# Antibody Fv variants against a Streptomyces N-acetyltransferase

The target was an N-acetyltransferase from Streptomyces, and the binder was an antibody Fv with heavy and light variable domains.

Target sequence: MTEIRDDRPHGRIEAYEDGRGVGHISYFVLDGDPSALVAVHTVVEPAHEGKGVASSLVREFYAMAVRDGLAVVPLCPYAAKWAERHPDEAPAAPPELVQAAKAQLASDPRTW

Starting Fv: VH: QITLKESGPTLVKPTQTLTLTCTVSGFSLTEYIVHWIRQPPGKALEWLGVIAGNGKKYYNAAFMSRLTITKDNSKNQVVLTMNNMDPVDTATYYCARADFVSKFFEYWGQGTLVTVSS VL: DIQMTQSPSSLSASVGDRVTITCKASQDIGVRVAWYQQKPGKAPKLLIYDAKNRDTGVPDRFSGSGYGTDFTFTISSLQPEDIATYFCQQVYSLPDTFGQGTKLEIK

Modelled complex:
């Protein structure tokens, strides 16, 4: 059973199996009002690829955003494709929030 | 169409200052980050530095005492200035655009060879 | 700084051969590695990003794998047009650093 935990201070939502981390989404919170959660990188440990870990992470990421009253901007390729396949669970972010997320990401060359 | 092109002198004498200009097209310098990278003949690429969309500058510590990167968003130009050139600075100089998410360099200029000799 | 140690420095192989090149990072960088092809006098061309993902238009014979510190780049069936130097790059932290390259030649 995959357990998913949010680490908001470090901008990671992490998946665990048997207490061991098996994947995560790296994200940031968009500055300003309205705000959004911006998914930047989806990583799954190679030994756990193809087992639905990434899908579970993205699903919970959107569910968390809904609970927090935040939009989601899925900039990482996996989350973007997942959102296209699950429109009922992944409402599109307004274009202006997408643009703001890209600008905020571009203002910092640091690694995710 | 996304393009980057390096321009400037190809021959520089030791102790002189090198100035190279990267002219970009097809994207905004406020949204995408352009890096400077060089390659000495037969050697590995060396990352030099970057000026971020908000104007903040990041330099490789090995070069930071001699290196300045500036940009003019309205002219689509990113400028590299390197002081006190030495023959070991002979290299092909590239500007490259990082993907805004993955940060890998998908778009490169053609490069310009700068030879430093007396 | 994160060092990327690439091997071998050169490699000679026949058309159709499987070619394997490795990079080792001096610290854990997750999947934050790319592989480039560079032909003489040309800028590098991105082939693989984030360890395993092919860039747009890159043929299926090019692949990558790895996690942590050990990364592998493979050409499954070498073609004549694959003569080039190949190198890895990390983007985990600044400064970006690159492997020394592997010069690939066809016998």
């Amino acid at each position: 059973m995959t357990e998913i935990r949010d680490d908001r201070p470090h901008g990671r939502i992490e998946a665990y199996e048997d207490g061991r981390g098996v994947g995560h989404i790296s994200y940031f919170v968009l500055d300003g009002d309205p705000s959004a959660l911006v998914a930047v990188h989806t990583v799954v440990e190679p030994a756990h690829e193809g087992k639905g870990v990434a899908s579970s992470l993205v699903r919970e990421f959107y569910a968390m955003a809904v609970r927090d009253g935040l939009a989601v901007v899925p900039l990482c390729p996996y989350a973007a494709k997942w959102a296209e396949r699950h429109p009922d669970e992944a409402p599109a972010a307004p274009p202006e929030l997408v643009q703001a997320a890209k600008a905020q990401l571009a203002s910092d060359p640091r690694t995710w | 169409q996304i393009t980057l092109k390096e321009s400037g002198p190809t021959l520089v004498k030791p102790t002189q200052t090198l100035t190279l200009t990267c002219t970009v097209s097809g994207f905004s310098l406020t949204e995408y980050i352009v890096h400077w990278i060089r390659q000495p003949p037969g050697k590995a690429l060396e990352w030099l530095g970057v000026i971020a969309g908000n104007g903040k500058k990041y330099y490789n510590a090995a070069f930071m005492s001699r290196l300045t990167i500036t940009k003019d968003n309205s002219k689509n130009q990113v400028v590299l200035t390197m002081n006190n050139m030495d023959p070991v600075d002979t290299a092909t100089y590239y500007c490259a655009r990082a993907d805004f998410v993955s940060k890998f360099f998908e778009y490169w200029g053609q490069g310009t060879l700068v030879t430093v000799s007396s | 700084d994160i060092q990327m140690t690439q091997s071998p420095s050169s490699l000679s192989a026949s058309v159709g051969d499987r070619v394997t090149i490795t990079c080792k990072a001096s610290q854990d960088i997750g999947v934050r590695v790319a592989w480039y092809q560079q032909k003489p006098g040309k800028a590098p061309k991105l082939l693989i990003y984030d360890a395993k993902n092919r860039d747009t238009g890159v043929p299926d014979r090019f692949s990558g794998s790895g996690y942590g510190t050990d990364f592998t780049f493979t050409i499954s069936s070498l073609q004549p047009e694959d003569i080039a130097t190949y190198f890895c790059q990390q983007v985990y932290s600044l400064p970006d650093t690159f492997g020394q390259g592997t010069k690939l030649e066809i016998k």

The site had two main parts. One was a strand surface bearing H24, V40, H41 and V43, followed by a loop with P46 and E49. The other was the end of a helix, from K102 to S107, and the C-terminal tail, from D108 to W112.

Nothing was measured in a lab: the structures were predictions, and each effect was judged from the computed interface. Each design was compared with the baseline, meaning the best design up to that point. Antibody residues are marked heavy or light, and unmarked residues belong to the target. Numbering runs sequentially along each chain.

## Heavy CDR-H2 and the helix end

Heavy A52F put an aromatic ring in place of an alanine that only grazed S107 and P109. The predicted verdict on binding was unfavorable, and the starting Fv remained the baseline. The complex could not be placed reliably, so no new contacts could be read. The ring may have been too large to fit so close to the target.

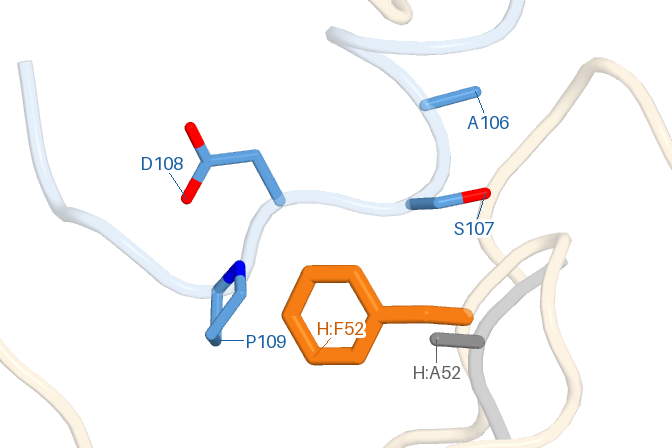
Heavy A52F is shown near target S107 and P109, with the old side chain gray, the new one orange and target residues blue. Only one of the repeated predictions is pictured each time, with dashes for its possible hydrogen bonds; some don't hold up in repeat predictions, and the text doesn't count them.

Heavy G53A added a methyl group where glycine had made only slight contact with S107. On this prediction, the swap made binding stronger, and it entered the baseline. The alanine rested against A106, probably filling a small nonpolar gap at the helix end. It may also have made the loop less flexible.

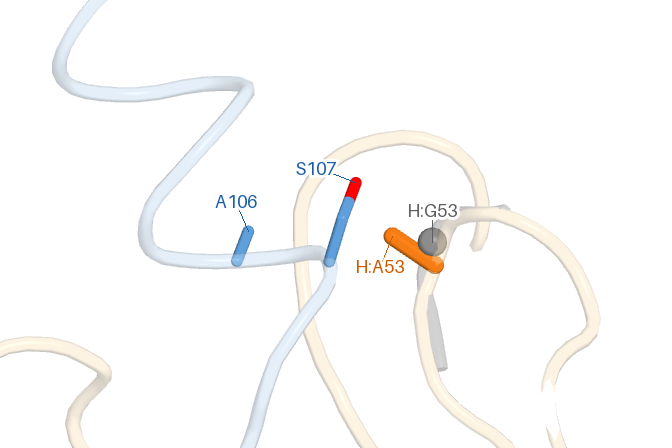
Heavy G53A is shown with target A106 and S107.

## The CDR3 loops, light CDR-L1 and the surfaces they face

Heavy K103Y and light L94I were made together. The lysine had hydrogen-bonded to the backbone of D108, and the leucine had lain against P109 and R110. Set against the baseline, this design's predicted binding was judged far worse, and neither swap was kept. The model gave no dependable arrangement of the complex, and the pair alone could not show which swap did the damage.

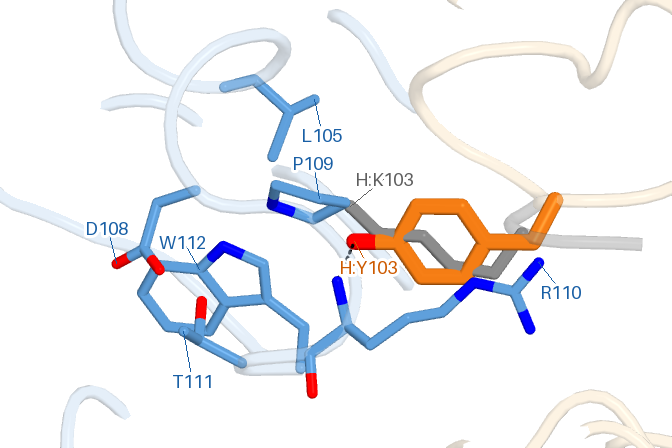
Heavy K103Y is shown with target L105 and the tail from D108 to W112.

Light R32F replaced an arginine that leaned on H41. With this swap, computed affinity held about steady, and the baseline kept its arginine. The phenylalanine touched both H41 and W112, and heavy V101 reached V40. However, the hydrogen bonds from light D50 to H41 and from heavy K103 to D108 disappeared, and the salt bridge between light K52 and E49 became a simple contact. Added packing may have offset the lost polar interactions.

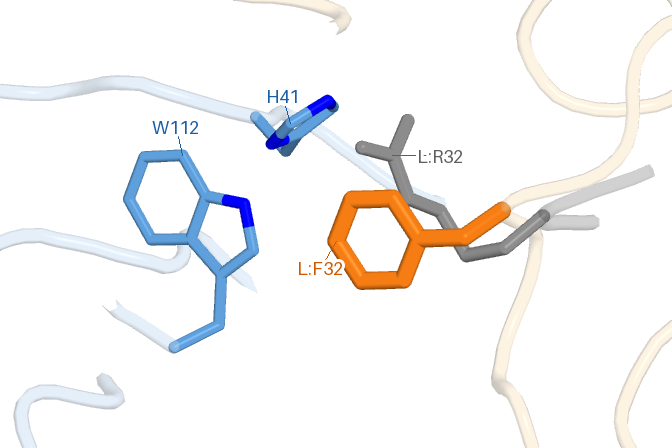
Light R32F is shown with target H41 and W112.

Light G30I placed a branched hydrophobic side chain where glycine had made no lasting contact with the target. The modelled effect on binding was favorable, and the swap was carried forward. The isoleucine packed against V43, while light V31 lost its own contact there. It plausibly covered this nonpolar spot on the strand better than its neighbour had.

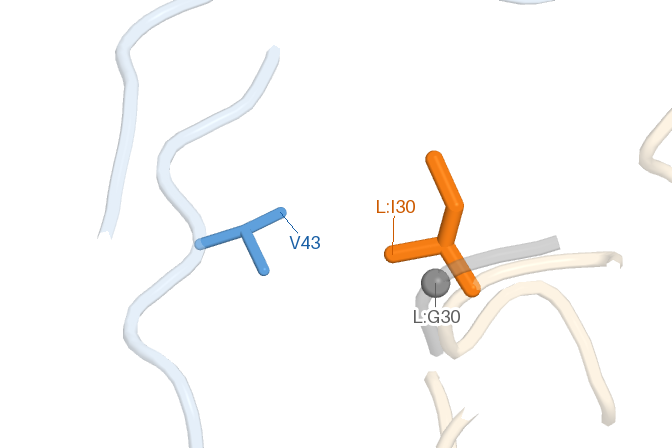
Light G30I is shown with target V43.

## The heavy chain along the tail

Heavy Y58L exchanged a tyrosine resting on P109 for a smaller, aliphatic residue. The prediction was for stronger binding, and this design became the baseline. The leucine held P109 and also reached R110. Light V31 regained V43, although heavy K103 lost its contact with P109 and a hydrogen bond to the L105 backbone. Leucine may have followed the contour of the tail better than the broad ring did.

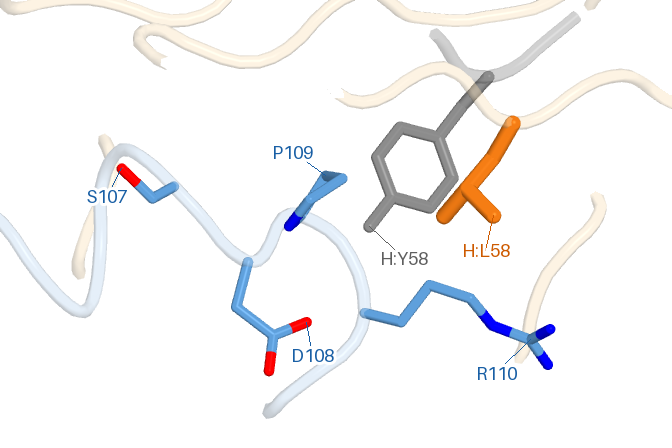
Heavy Y58L is shown with target S107, D108, P109 and R110.

Heavy A52L enlarged an alanine that by now sat against S107. Compared with the baseline, its modelled binding was judged worse, so alanine stayed. The leucine touched S107 and P109, and the backbone of heavy N54 gained a hydrogen bond to S107. Meanwhile, heavy I33 and heavy V50 lost P109, and heavy L58 lost R110. Together with the phenylalanine result, this suggested that bulk here pushed the tail away from its other partners.

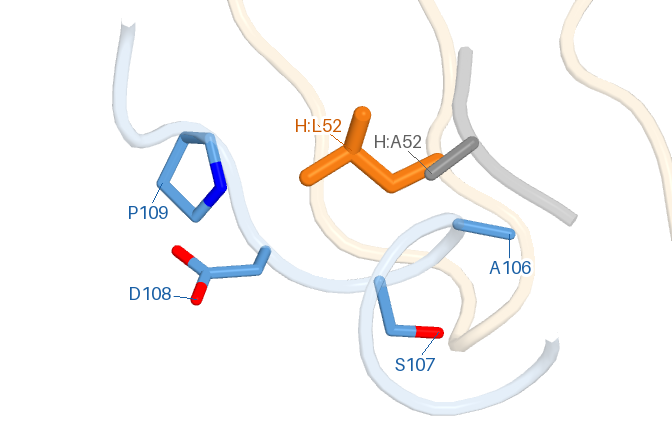
Heavy A52L is shown with the target stretch from A106 to P109.

Heavy K103Y was next made alone, replacing a lysine that lay against W112 in this baseline. Through this one swap, predicted affinity fell sharply, and the lysine was retained. The tyrosine packed and hydrogen-bonded with both R110 and W112, light D96 formed a salt bridge with R110, and heavy V101 met V40. Yet heavy V50 lost P109, and heavy L58 lost both P109 and R110. The ring seemed to draw the tail into a poorer position despite the new bonds. This swap could have accounted for the earlier paired result, which left the effect of light L94I unknown.

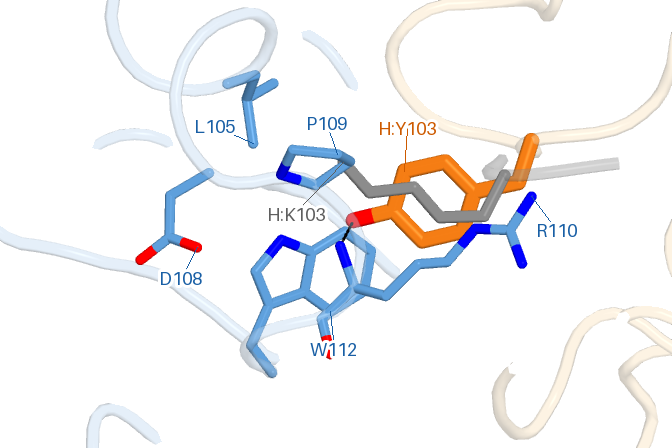
Heavy K103Y is shown with target P109, R110 and W112.

## The light chain at the strands, loop and tail

Light R32K/L94Y changed an arginine that only brushed H41 and W112 and a leucine that touched R110. The computed verdict on binding was strongly unfavorable, and both swaps were dropped. The lysine settled on H41 and the tyrosine on P109, while heavy L58 lost P109. The tyrosine may have competed for that proline, but the effects of the two swaps could not be separated.

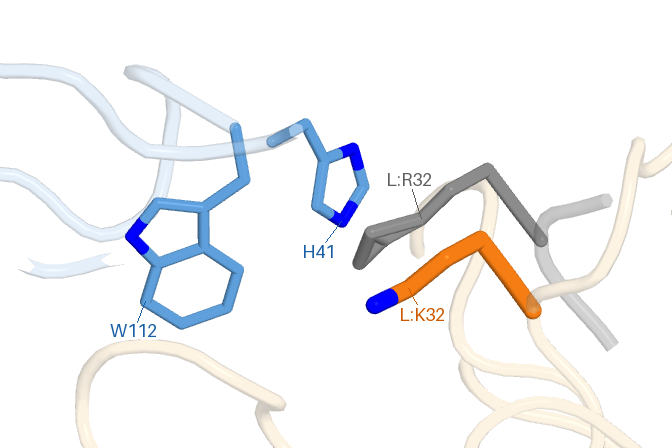
Light R32K is shown with target H41 and W112.

Light K52H replaced the lysine that formed a salt bridge with E49. By the prediction, binding became much weaker, and the baseline stood. The histidine found no stable partner on the target, and new contacts from heavy V101 to V40 and from light D50 to H41 did not compensate. Being shorter and mostly uncharged at neutral pH, histidine probably lacked the reach and charge to pair with the glutamate.

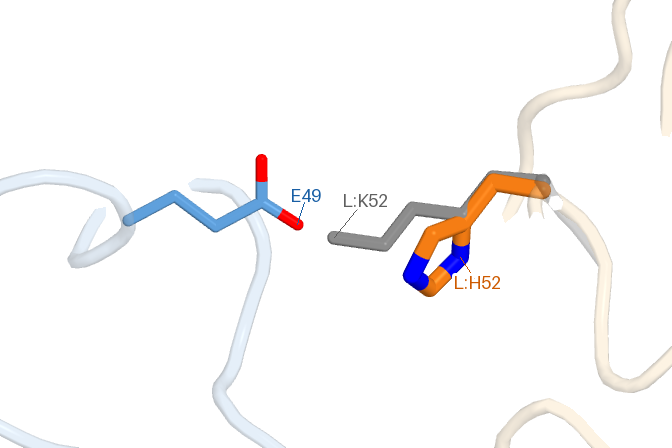
Light K52H is shown with target E49.

Light I30L moved the branch point of a side chain that packed against H24 and V43. Weighed against the baseline, its expected binding was far worse, so isoleucine remained. The leucine lost V43 and only skimmed H24, although the backbone of light V91 gained a hydrogen bond to T111. Since the two residues are isomers, shape was the likely cause, with branching near the backbone fitting this surface better.

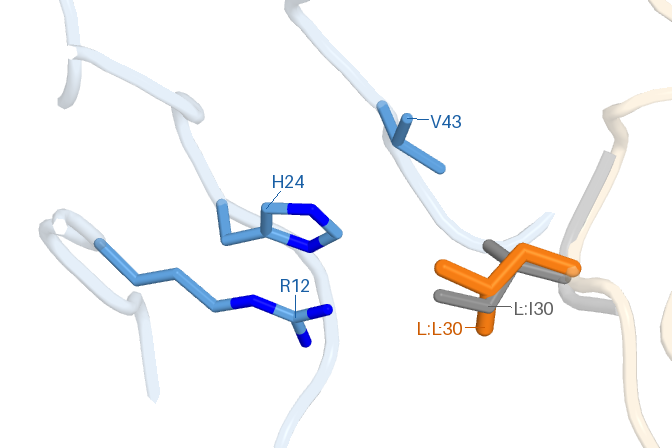
Light I30L is shown with target R12, H24 and V43.

Light R32T shortened the arginine that lay loosely by H41 and W112. With this change, modelled affinity dropped steeply, and the swap was discarded. The threonine packed against W112, and heavy K103 gained a hydrogen bond to the T111 backbone, so the contacts did not explain the loss. The position may have preferred a large side chain with a flat end, which arginine and phenylalanine have and threonine and lysine lack.

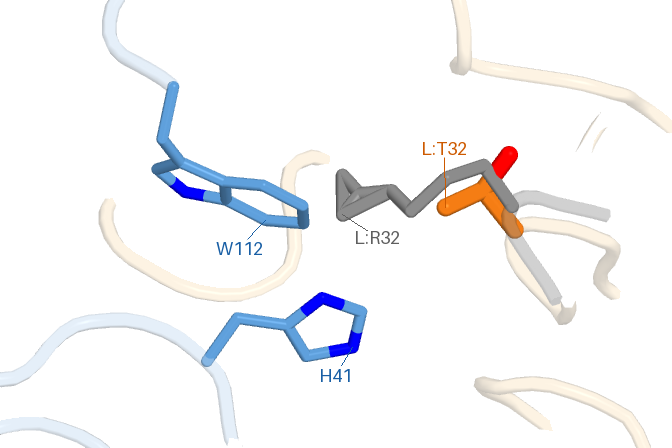
Light R32T is shown with target H41 and W112.

## The heavy loops on the helix

Heavy N54S/F100L altered an asparagine that touched S107 and a phenylalanine that lay across K102 and L105. For this pair, the predicted verdict on binding was favorable, and both swaps joined the baseline. The serine stayed against S107 and added a hydrogen bond to its backbone, while the leucine covered L105 and A106. Heavy V101 gained V40 and light L94 gained P109, which heavy V50 lost. The smaller side chains may have let both loops sit closer to the helix, though neither swap could be credited alone.

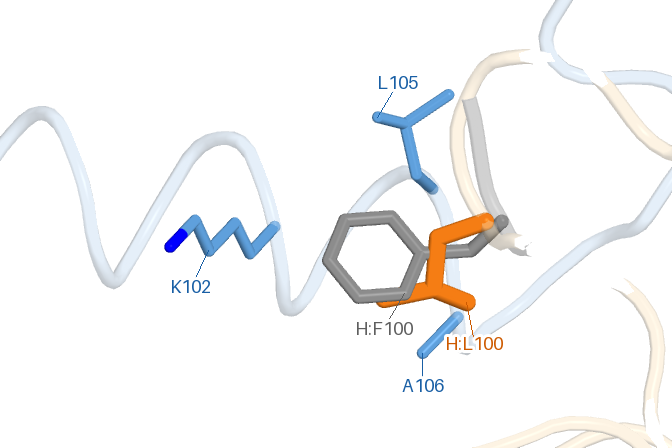
Heavy F100L is shown with target K102, L105 and A106.

## The light chain and the strand histidines

Light D50N removed the charge from an aspartate that hydrogen-bonded to H41. On this prediction, binding was little different, and the aspartate was kept. The asparagine made only glancing contact with H41, which suggested that neither the charge nor the bond contributed much.

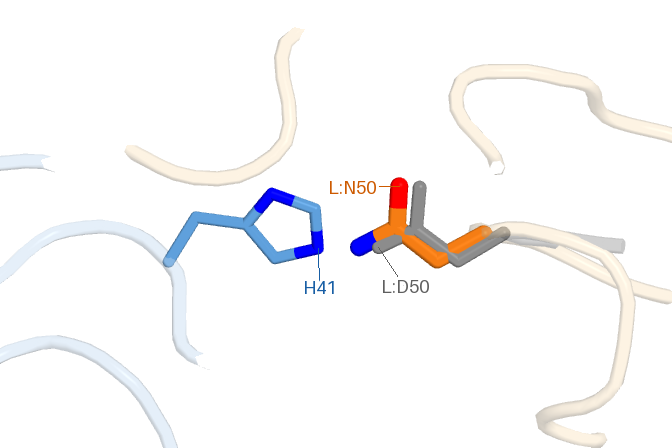
Light D50N is shown with target H41.

Light I30D/Y92R put charges in place of the isoleucine on H24 and V43 and a tyrosine with no persistent target contact. Against the baseline, its computed binding was judged worse, and neither swap was adopted. The aspartate hydrogen-bonded to H24 and still touched V43, while the arginine came close to the similarly charged R12. Light R32 gained H41 and light Y67 gained V43, but light D50 lost its bond to H41. Charge repulsion, poorer nonpolar cover of V43, or both could have been responsible.

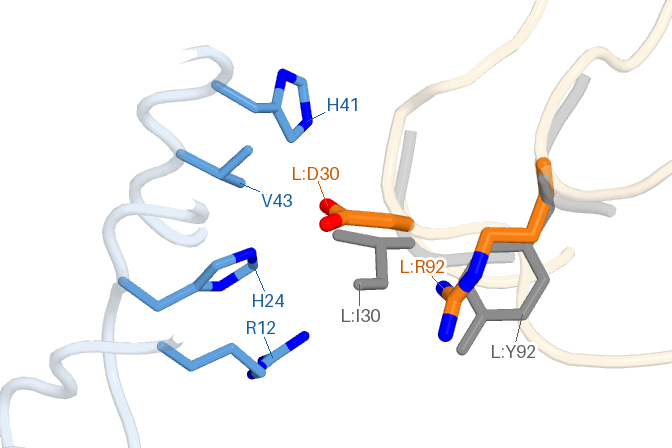
Light I30D/Y92R is shown with target R12, H24, H41 and V43.

## The whole interface

The best design carried heavy G53A/N54S/Y58L/F100L and light G30I. Its predicted binding ranked far above that of the starting Fv, and its interface was modelled with confidence.

Final Fv: VH: QITLKESGPTLVKPTQTLTLTCTVSGFSLTEYIVHWIRQPPGKALEWLGVIAASGKKLYNAAFMSRLTITKDNSKNQVVLTMNNMDPVDTATYYCARADLVSKFFEYWGQGTLVTVSS VL: DIQMTQSPSSLSASVGDRVTITCKASQDIIVRVAWYQQKPGKAPKLLIYDAKNRDTGVPDRFSGSGYGTDFTFTISSLQPEDIATYFCQQVYSLPDTFGQGTKLEIK

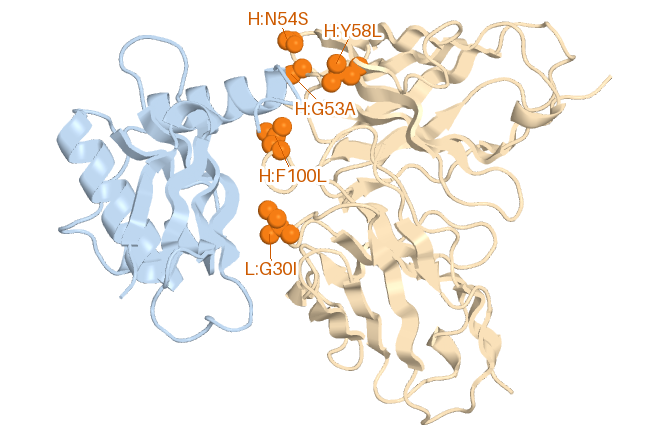
The final complex is shown with the target pale blue, the binder pale orange and the side chains that differ from the start as orange spheres.

Along the helix and tail, the predictions favored compact side chains: alanine at heavy 52 and 53 against S107 and A106, and leucine at heavy 58 against P109 and R110. Serine at heavy 54 and leucine at heavy 100 were favored as a pair. Lysine suited heavy 103, where it ended up against W112. Heavy I33 and light L94 also held P109, heavy K56 paired with D108, and heavy V101 touched V40 and L75, though none of these was tested alone.

On the strands and adjoining loop, the predictions favored isoleucine at light 30 over H24 and V43, and lysine at light 52 opposite E49. Arginine or phenylalanine served at light 32, and aspartate or asparagine at light 50.

They disfavored bulk at heavy 52, tyrosine at heavy 103, leucine at light 30, threonine at light 32, histidine at light 52 and possibly a positive charge near R12. Extra contacts did not improve predicted binding when they came with the loss of heavy L58's hold on P109 or R110.